Variants of a minibinder against an AraC effector-binding domain-containing protein

The target was an AraC effector-binding domain-containing protein from Alphaproteobacteria.

Target sequence: MLEFKLTNVEEQPYLYEERSCSRDPSDISATMGGAFQNVMDFLSSRQISPIQVLAVYYTYDPDRMSFRAGFTVSPDAVTKADGAVKAAVTPAGQVLTFTHVGPYSELRHSYGLMMEYIEKNGLKLGAPTWEIYVDDPQVTPPEQLKTEIFVSLA

Starting binder sequence: NYFEKYFEGFAPQEEKDRKFLKELIDKKLPDVSEEKKEKILEIALDIAKYNPFNPFGMILVFEVIKEYKKANQ

Structure prediction before any mutation:
């Protein structure tokens, strides 16, 4: 059973590239993949160690998908942001958290359960929402993939 | 590239999405006709298909359900 928690979290610094794309699945996959690859290439060229793979969502639009794709890094690496690669921190404070275990294609089902939890508990969705992709999908069975989700509240 | 496989957008198996959304719609809209629920389901499937990785798809689905609930009252 999916478990939702109200948790106080600390800031996590990250380096990222922001992109937007259509909502077509192949455009999303290519655009996100390209953004993550560009940031990874940047980190490698600067000898910066990525810690966690993350995506951050500040806004929504029914016609376009906008996101920040990147990696959490040590605090001293944020000053190395340059060009298209920007630095930010994830918000500190109380957030709603849960862990999705399973294929990424089922993430939307966990978000549906989250929306029911928010509604039932009188909470209000804020921004941003961010996802940490814990496991490598190329070597992890889809049913075991862990995605940690953090949801800002209004 | 390597990260494209991370986020290779599979249209999720439509059968699993359909089952999930039908159960949600049945729960939220118990007094709506089956004909109307089928139309709402197709709208919700379209939204879910094009929002695989973020909460915005389900926010939109919930807004659609909310509007139909208001109209049915």
């Amino acid at each position: 059973m999916l478990e939702f928690k109200l948790t106080n979290v600390e800031e996590q610094p990250y380096l990222y590239e922001e992109r937007s794309c259509s909502r077509d699945p192949s455009d999303i996959s290519a655009t996100m993949g390209g953004a993550f690859q560009n940031v990874m290439d940047f980190l490698s060229s600067r000898q910066i160690s990525p810690i966690q793979v993350l995506a951050v969502y500040y806004t929504y639009d029914p016609d376009r998908m906008s996101f920040r794709a990147g990696f959490t890094v040590s605090p001293d690496a944020v000053t190395k942001a340059d060009g298209a690669v920007k630095a930010a921190v994830t918000p500190a404070g109380q957030v709603l958290t849960f862990t999705h275990v399973g294929p990424y294609s089922e993430l939307r089902h966990s978000y549906g359960l989250m929306m029911e939890y928010i509604e039932k508990n009188g909470l209000k969705l804020g921004a941003p929402t961010w996802e940490i992709y814990v496991d490598d999908p190329q070597v992890t069975p889809p049913e075991q993939l862990k995605t940690e989700i953090f949801v800002s509240l209004a | 590239n390597y990260f494209e496989k991370y986020f290779e957008g599979f249209a999720p198996q439509e059968e699993k999405d359909r089952k999930f959304l039908k159960e949600l719609i049945d729960k939220k809209l118990p007094d709506v006709s089956e004909e109307k629920k089928e139309k709402i389901l197709e709208i919700a499937l379209d939204i879910a298909k094009y929002n695989p990785f973020n909460p915005f798809g389900m926010i939109l689905v919930f807004e659609v359900i909310k509007e139909y609930k208001k109209a049915n009252q």

All structures and effects described here were computed, and none was measured experimentally.

1. Asp17→Asn and Phe62→Leu were combined in the starting binder. Asp17, in helix 2, formed a salt bridge with target Arg108 and a hydrogen bond with His109; Phe62, in helix 4, covered target Gly112, Met115 and Glu116. The variant ranked worse. It gave no reliable pose, so lost charge and reduced packing both remained possible causes.

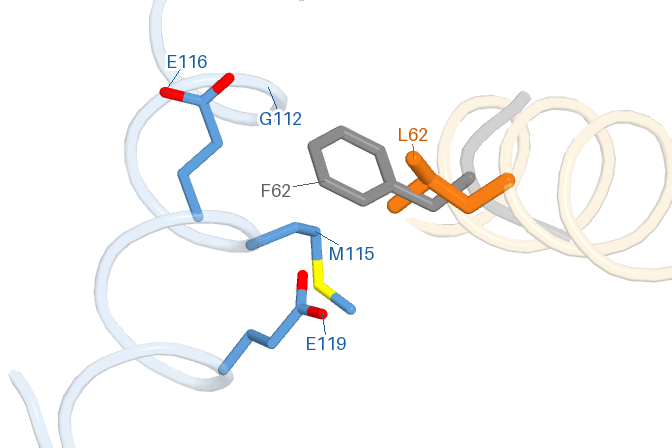
Phe62→Leu, with the old side chain gray, the new one orange, and target Gly112, Met115, Glu116 and Glu119 blue. Each close-up shows one of several predicted models, with close polar atoms joined by dashes; a bond that most other predictions lack is treated as absent in the text.

2. Glu4→Tyr replaced a helix 1 residue that touched target Ala30 and hydrogen-bonded through its backbone to Ser29. Predicted binding was essentially unchanged, and Glu4 stayed. Tyrosine rested against both residues, while binder Asn1 lost its hydrogen bond to target Gly33, perhaps offsetting the added packing.

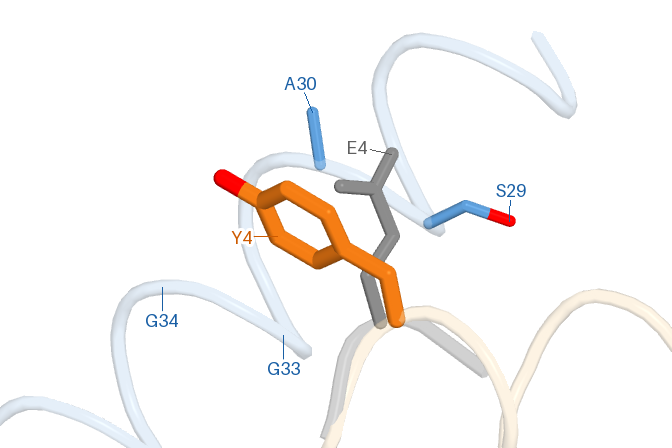
Glu4→Tyr beside target Ser29, Ala30, Gly33 and Gly34.

3. Phe3→Asp and Phe7→Thr altered two helix 1 aromatics. Phe3 lay against target Gly33, Phe36, Gln37, Met40 and Phe71, and Phe7 against Met32, Phe36 and Tyr133. The modelled interface deteriorated. No dependable pose emerged, but this largely hydrophobic patch probably disfavored small polar side chains.

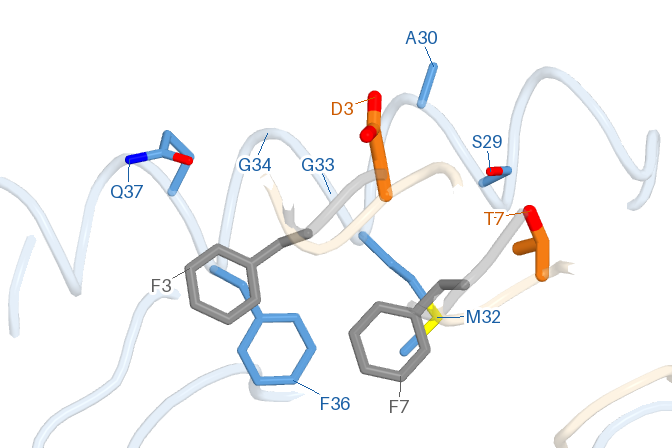
Phe3→Asp and Phe7→Thr, overlaid on the earlier pose near target Met32, Gly33, Phe36 and Gln37.

4. Phe7→Val was paired with Pro55→Gly, removing the ring beside target Met32, Phe36 and Tyr133 and a helix 4 proline touching target Tyr111 and Thr129. The ranking barely moved, and neither was kept. Val7 reached only target Ser29, and Gly55 grazed Tyr111 and Glu131. New hydrogen bonds from the binder backbone to target Gln37 and Arg108 may have compensated.

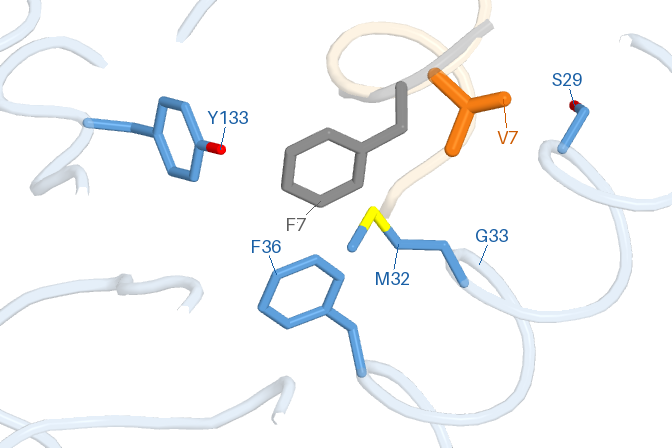
Phe7→Val near target Ser29, Met32, Phe36 and Tyr133.

5. Pro12→Gln changed a loop residue that only brushed target Arg108. The variant ranked about level with the working design and was set aside. Glutamine found no stable partner, suggesting that this position contributed little.

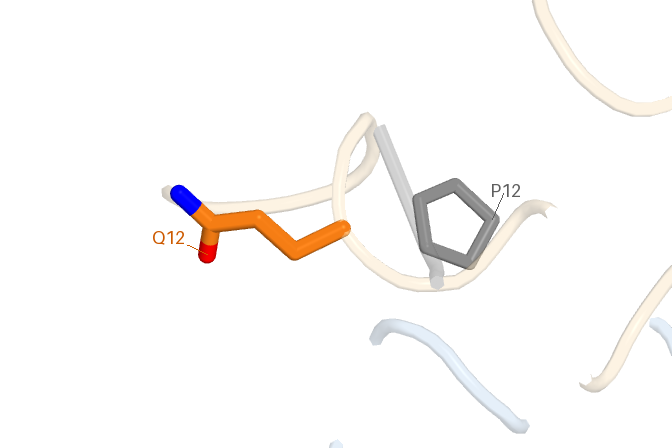
Pro12→Gln, with the old binder overlaid on the new pose and no target residue near enough to draw.

6. Met58→Tyr was made in helix 4, where methionine lay against target Arg108, Tyr111 and Gly112. The replacement was predicted to weaken binding. The complex could not be modelled confidently; a rigid ring may have fitted poorly where a flexible chain had approached the target helix.

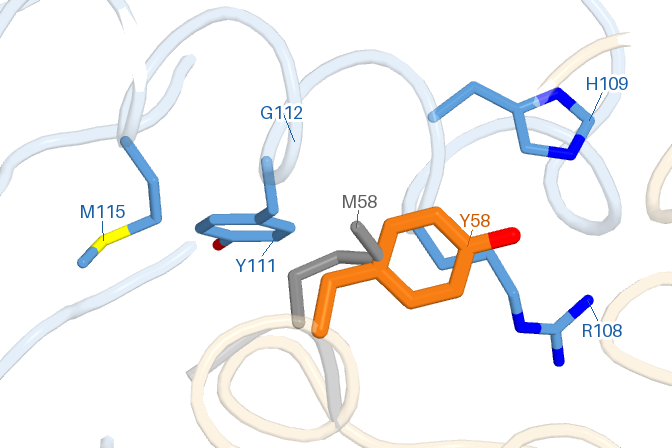
Met58→Tyr beside target Arg108, Tyr111, Gly112 and Met115.

7. Tyr6→Asp accompanied Phe62→His. Tyr6, in helix 1, touched target Tyr133, Asp136 and Pro137, while Phe62 covered Gly112, Met115 and Glu116. The pair ranked worse and yielded no trustworthy pose. Repulsion from target Asp136 or poorer hydrophobic packing on Met115 could have been responsible.

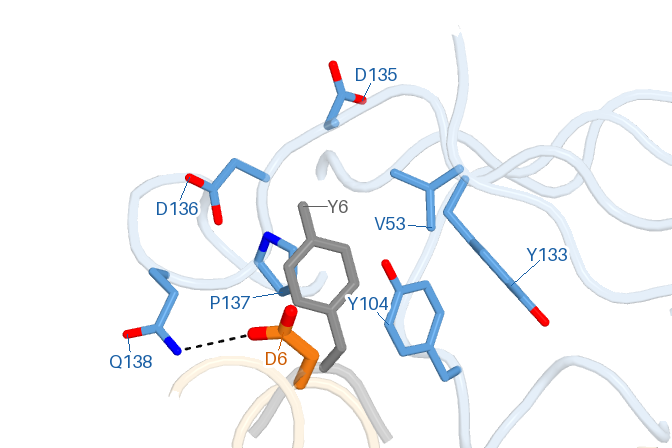
Tyr6→Asp near target Tyr133, Asp136 and Pro137.

8. Asn1→Leu and Tyr6→Phe were introduced together. The N-terminal Asn1 touched target Gln37 and hydrogen-bonded to the Gly33 backbone; Tyr6 contacted target Tyr133, Asp136 and Pro137. The modelled interface improved greatly, and this variant became the working design. The backbones of binder residues 1 to 3 now hydrogen-bonded to target Gln37, and Phe6 retained Tyr133 and Pro137. A repositioned N-terminus plausibly helped, although this comparison did not separate the replacements.

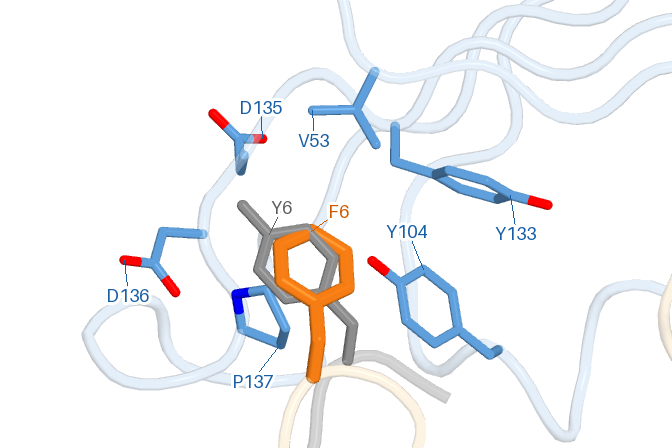
Tyr6→Phe near target Tyr104, Tyr133, Asp136 and Pro137.

9. Pro55→Thr replaced the helix 4 proline, which now touched target Tyr60, Tyr111 and Thr129. Predicted binding weakened sharply. Threonine kept Tyr111 and hydrogen-bonded to Tyr60 but lost Thr129, and binder Phe10 left target Pro25, Ile28 and Ser29. Since glycine had been tolerated in variant 4, threonine's branched, polar side chain may have mattered more than the missing ring.

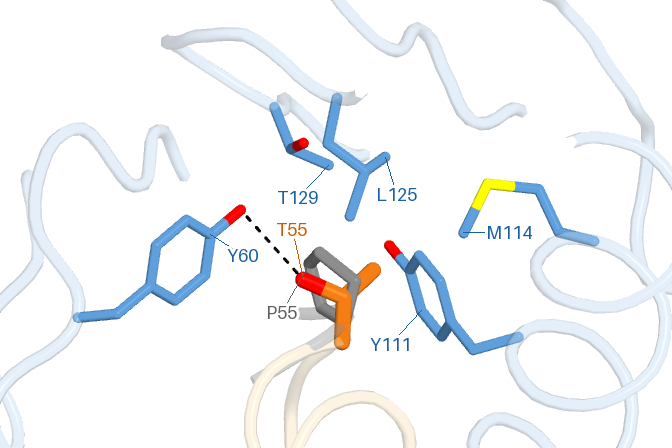
Pro55→Thr among target Tyr60, Tyr111 and Thr129.

10. Phe53→Val shortened a loop residue contacting target Met32, Tyr104, Leu107, Glu131 and Tyr133. The variant ranked better and became the working design. Valine settled against target Tyr57 and Met65, and binder Gly9 gained a backbone hydrogen bond with target Ser105. The smaller hydrophobic group probably let the loop sit more comfortably.

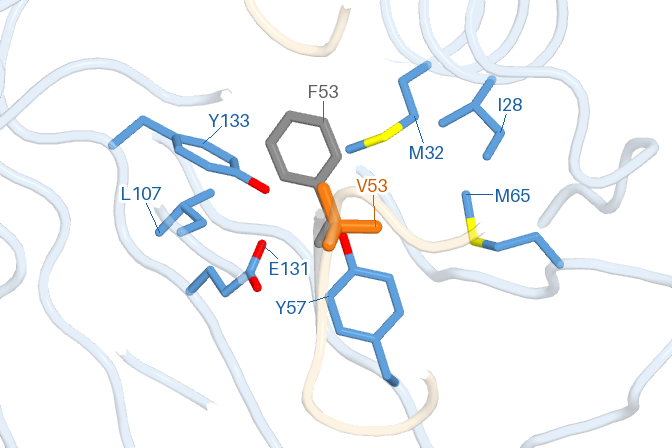
Phe53→Val among target Met32, Tyr57, Met65 and Tyr133.

11. Phe3→Leu removed the helix 1 ring lying against target Gly33, Phe36, Gln37, Met40 and Phe71. The modelled interface deteriorated markedly. Leucine touched only Phe36 and Gln37, and binder Tyr2 lost hydrogen bonds to target Gln37 and Asp136. Hydrophobicity alone was apparently insufficient without the ring's reach.

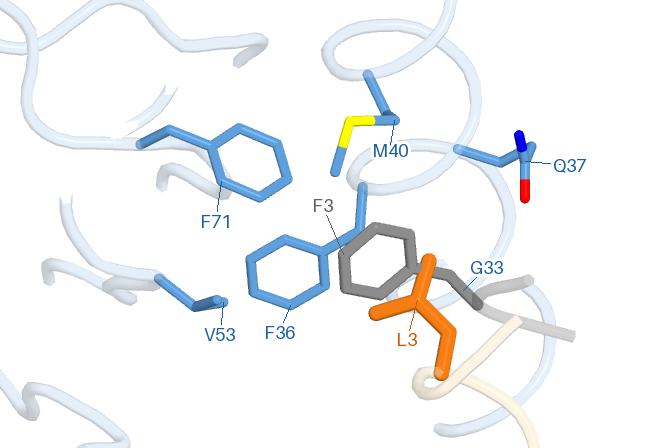
Phe3→Leu beside target Phe36, Gln37, Met40 and Phe71.

12. Phe20→Gln was made in helix 2, where the ring spanned target His109, Gly112 and Leu113. This variant ranked far worse. Glutamine touched and hydrogen-bonded to His109 but left the other two residues, suggesting that polar bonds could not repay the lost nonpolar coverage.

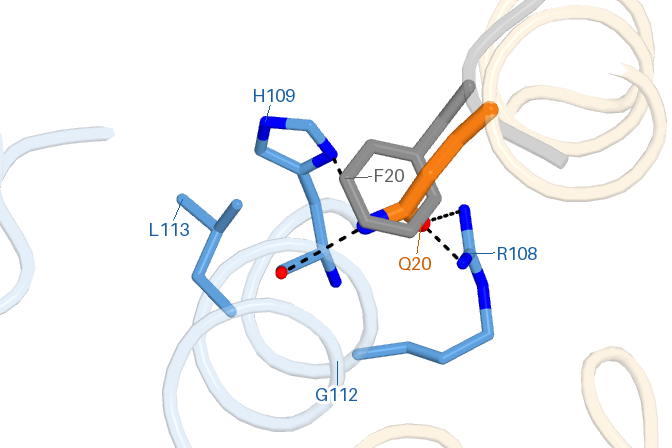
Phe20→Gln beside target His109, Gly112 and Leu113.

13. Phe6→Tyr restored the hydroxyl on a ring touching target Tyr133 and Pro137. Predicted binding held steady, and Phe6 remained. Tyrosine contacted target Asp136 and Pro137. This indifference suggested that Asn1→Leu had supplied most of the gain in variant 8, although the background had since changed.

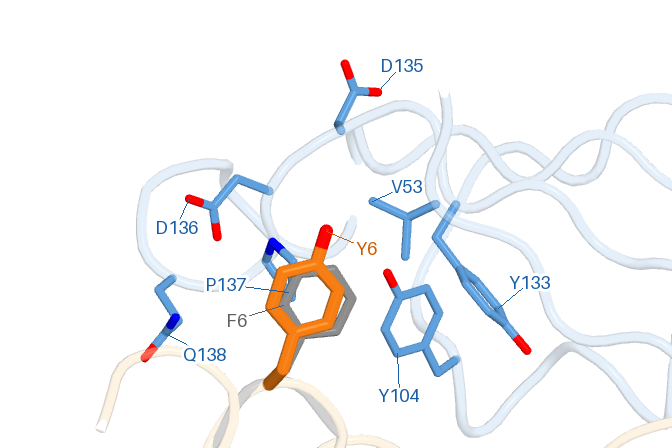
Phe6→Tyr near target Tyr133, Asp136 and Pro137.

14. Phe7→Ile replaced the helix 1 ring contacting target Ser29, Met32, Gly33, Phe36 and Tyr133. The modelled interface improved, and Ile7 joined the working design. It packed against target Ile28, Ser29, Met32 and Phe36, while binder Phe6 also reached Phe36. Isoleucine may have made room for its neighbor while keeping hydrophobic contacts that the shorter valine had missed.

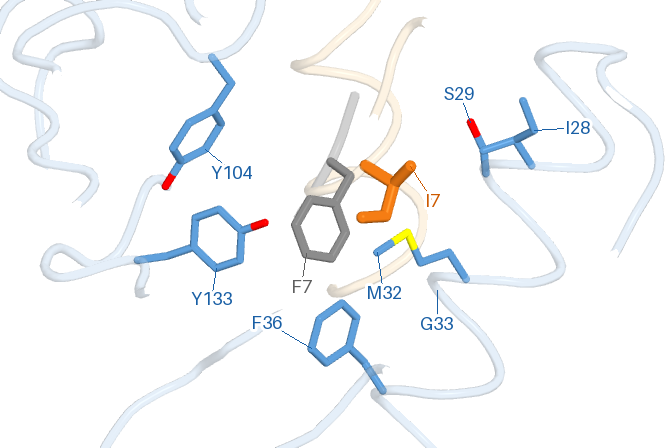
Phe7→Ile among target Ile28, Ser29, Met32 and Phe36.

15. Lys16→Glu was combined with Val53→Phe. Lys16, in helix 2, formed a salt bridge with target Glu106, and Val53 touched target Ile28, Met32, Tyr57 and Met65. The pair was predicted to weaken binding substantially. Glu16 scarcely reached Glu106, Phe53 kept similar partners, and binder Tyr2 lost target Asp136 and Gln138. Charge repulsion and loop crowding could both have contributed.

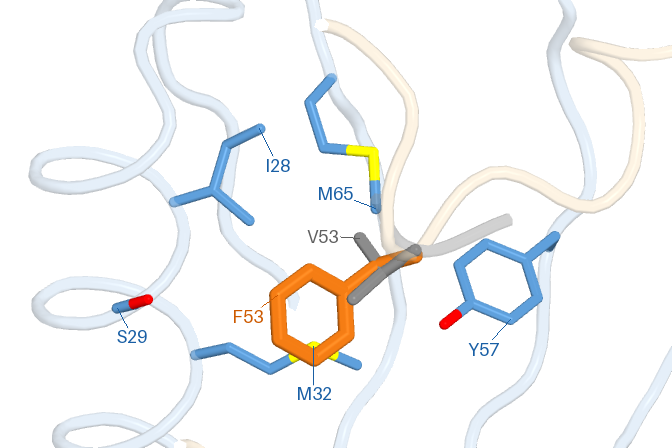
Val53→Phe among target Ile28, Met32, Tyr57 and Met65.

16. Ala48→Leu enlarged a helix 3 residue in marginal contact with target Arg108. The ranking was similar, so alanine stayed. Leucine packed against Arg108 while binder Met58 lost that contact, possibly an even exchange.

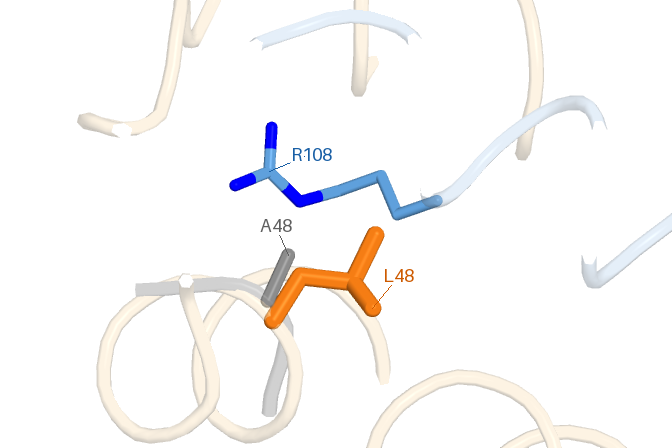
Ala48→Leu beside target Arg108.

17. Tyr2→Phe was paired with Tyr50→His. Tyr2, in helix 1, hydrogen-bonded to target Asp136 and touched Gln138; Tyr50, in helix 3, held target Arg23 through packing and a backbone hydrogen bond. The modelled interface was comparable, and neither was adopted. His50 preserved both interactions, while Phe2 traded the Asp136 bond for contact with target Pro137, which may have balanced the loss.

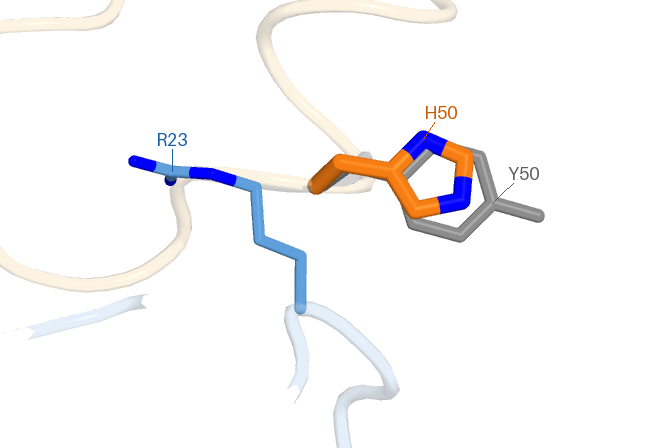
Tyr50→His beside target Arg23.

18. Gly9→Ser accompanied Phe20→Leu. Gly9, in helix 1, shared a backbone hydrogen bond with target Ser105, and Phe20 covered target His109, Gly112 and Leu113. The variant ranked worse. Ser9 kept the bond, but Leu20 reached only His109, and binder Leu24 lost target Glu116. Reduced helix 2 packing seemed the likelier cause, though serine could not be excluded.

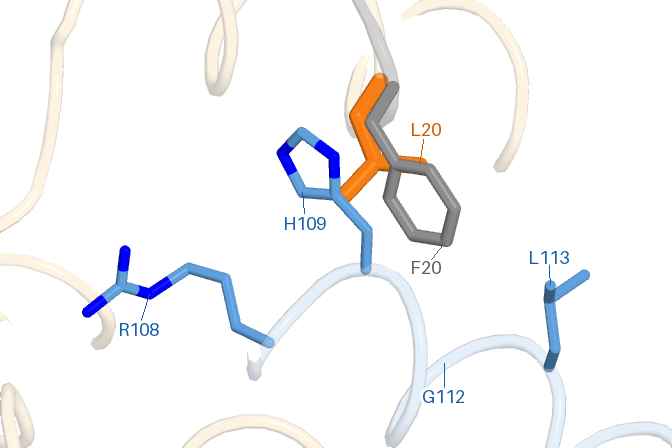
Phe20→Leu beside target His109, Gly112 and Leu113.

The best design overall was variant 14, which carried Asn1→Leu, Tyr6→Phe, Phe7→Ile and Phe53→Val. It ranked far better than the start, and its interface was predicted with confidence.

Final binder sequence: LYFEKFIEGFAPQEEKDRKFLKELIDKKLPDVSEEKKEKILEIALDIAKYNPVNPFGMILVFEVIKEYKKANQ

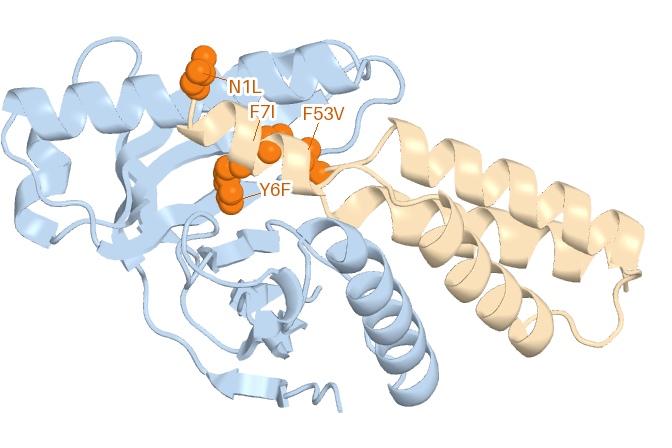
The final complex, with the target pale blue, the binder pale orange and side chains differing from the start as orange spheres.

The predictions favored hydrophobic side chains sized to each site. On the target patch around Met32 and Phe36, they preferred phenylalanine at binder position 3 and isoleucine at 7, probably helped by leucine at 1, and accepted phenylalanine or tyrosine at 6. They also favored a compact valine at binder position 53, against target Tyr57 and Met65, and phenylalanine at 20, across target His109, Gly112 and Leu113. Binder Pro55 and Met58 were best retained near target Tyr111. Support for binder Phe62, and for the salt bridges from binder Lys16 and Asp17 to target Glu106 and Arg108, came only from paired replacements.

The models disfavored smaller or polar residues at binder positions 3 and 20, phenylalanine at 53, threonine at 55 and tyrosine at 58, whereas the replacements tried at 2, 4, 12, 48 and 50 made little difference. At positions 20 and 55, new hydrogen bonds did not make up for the original nonpolar fit.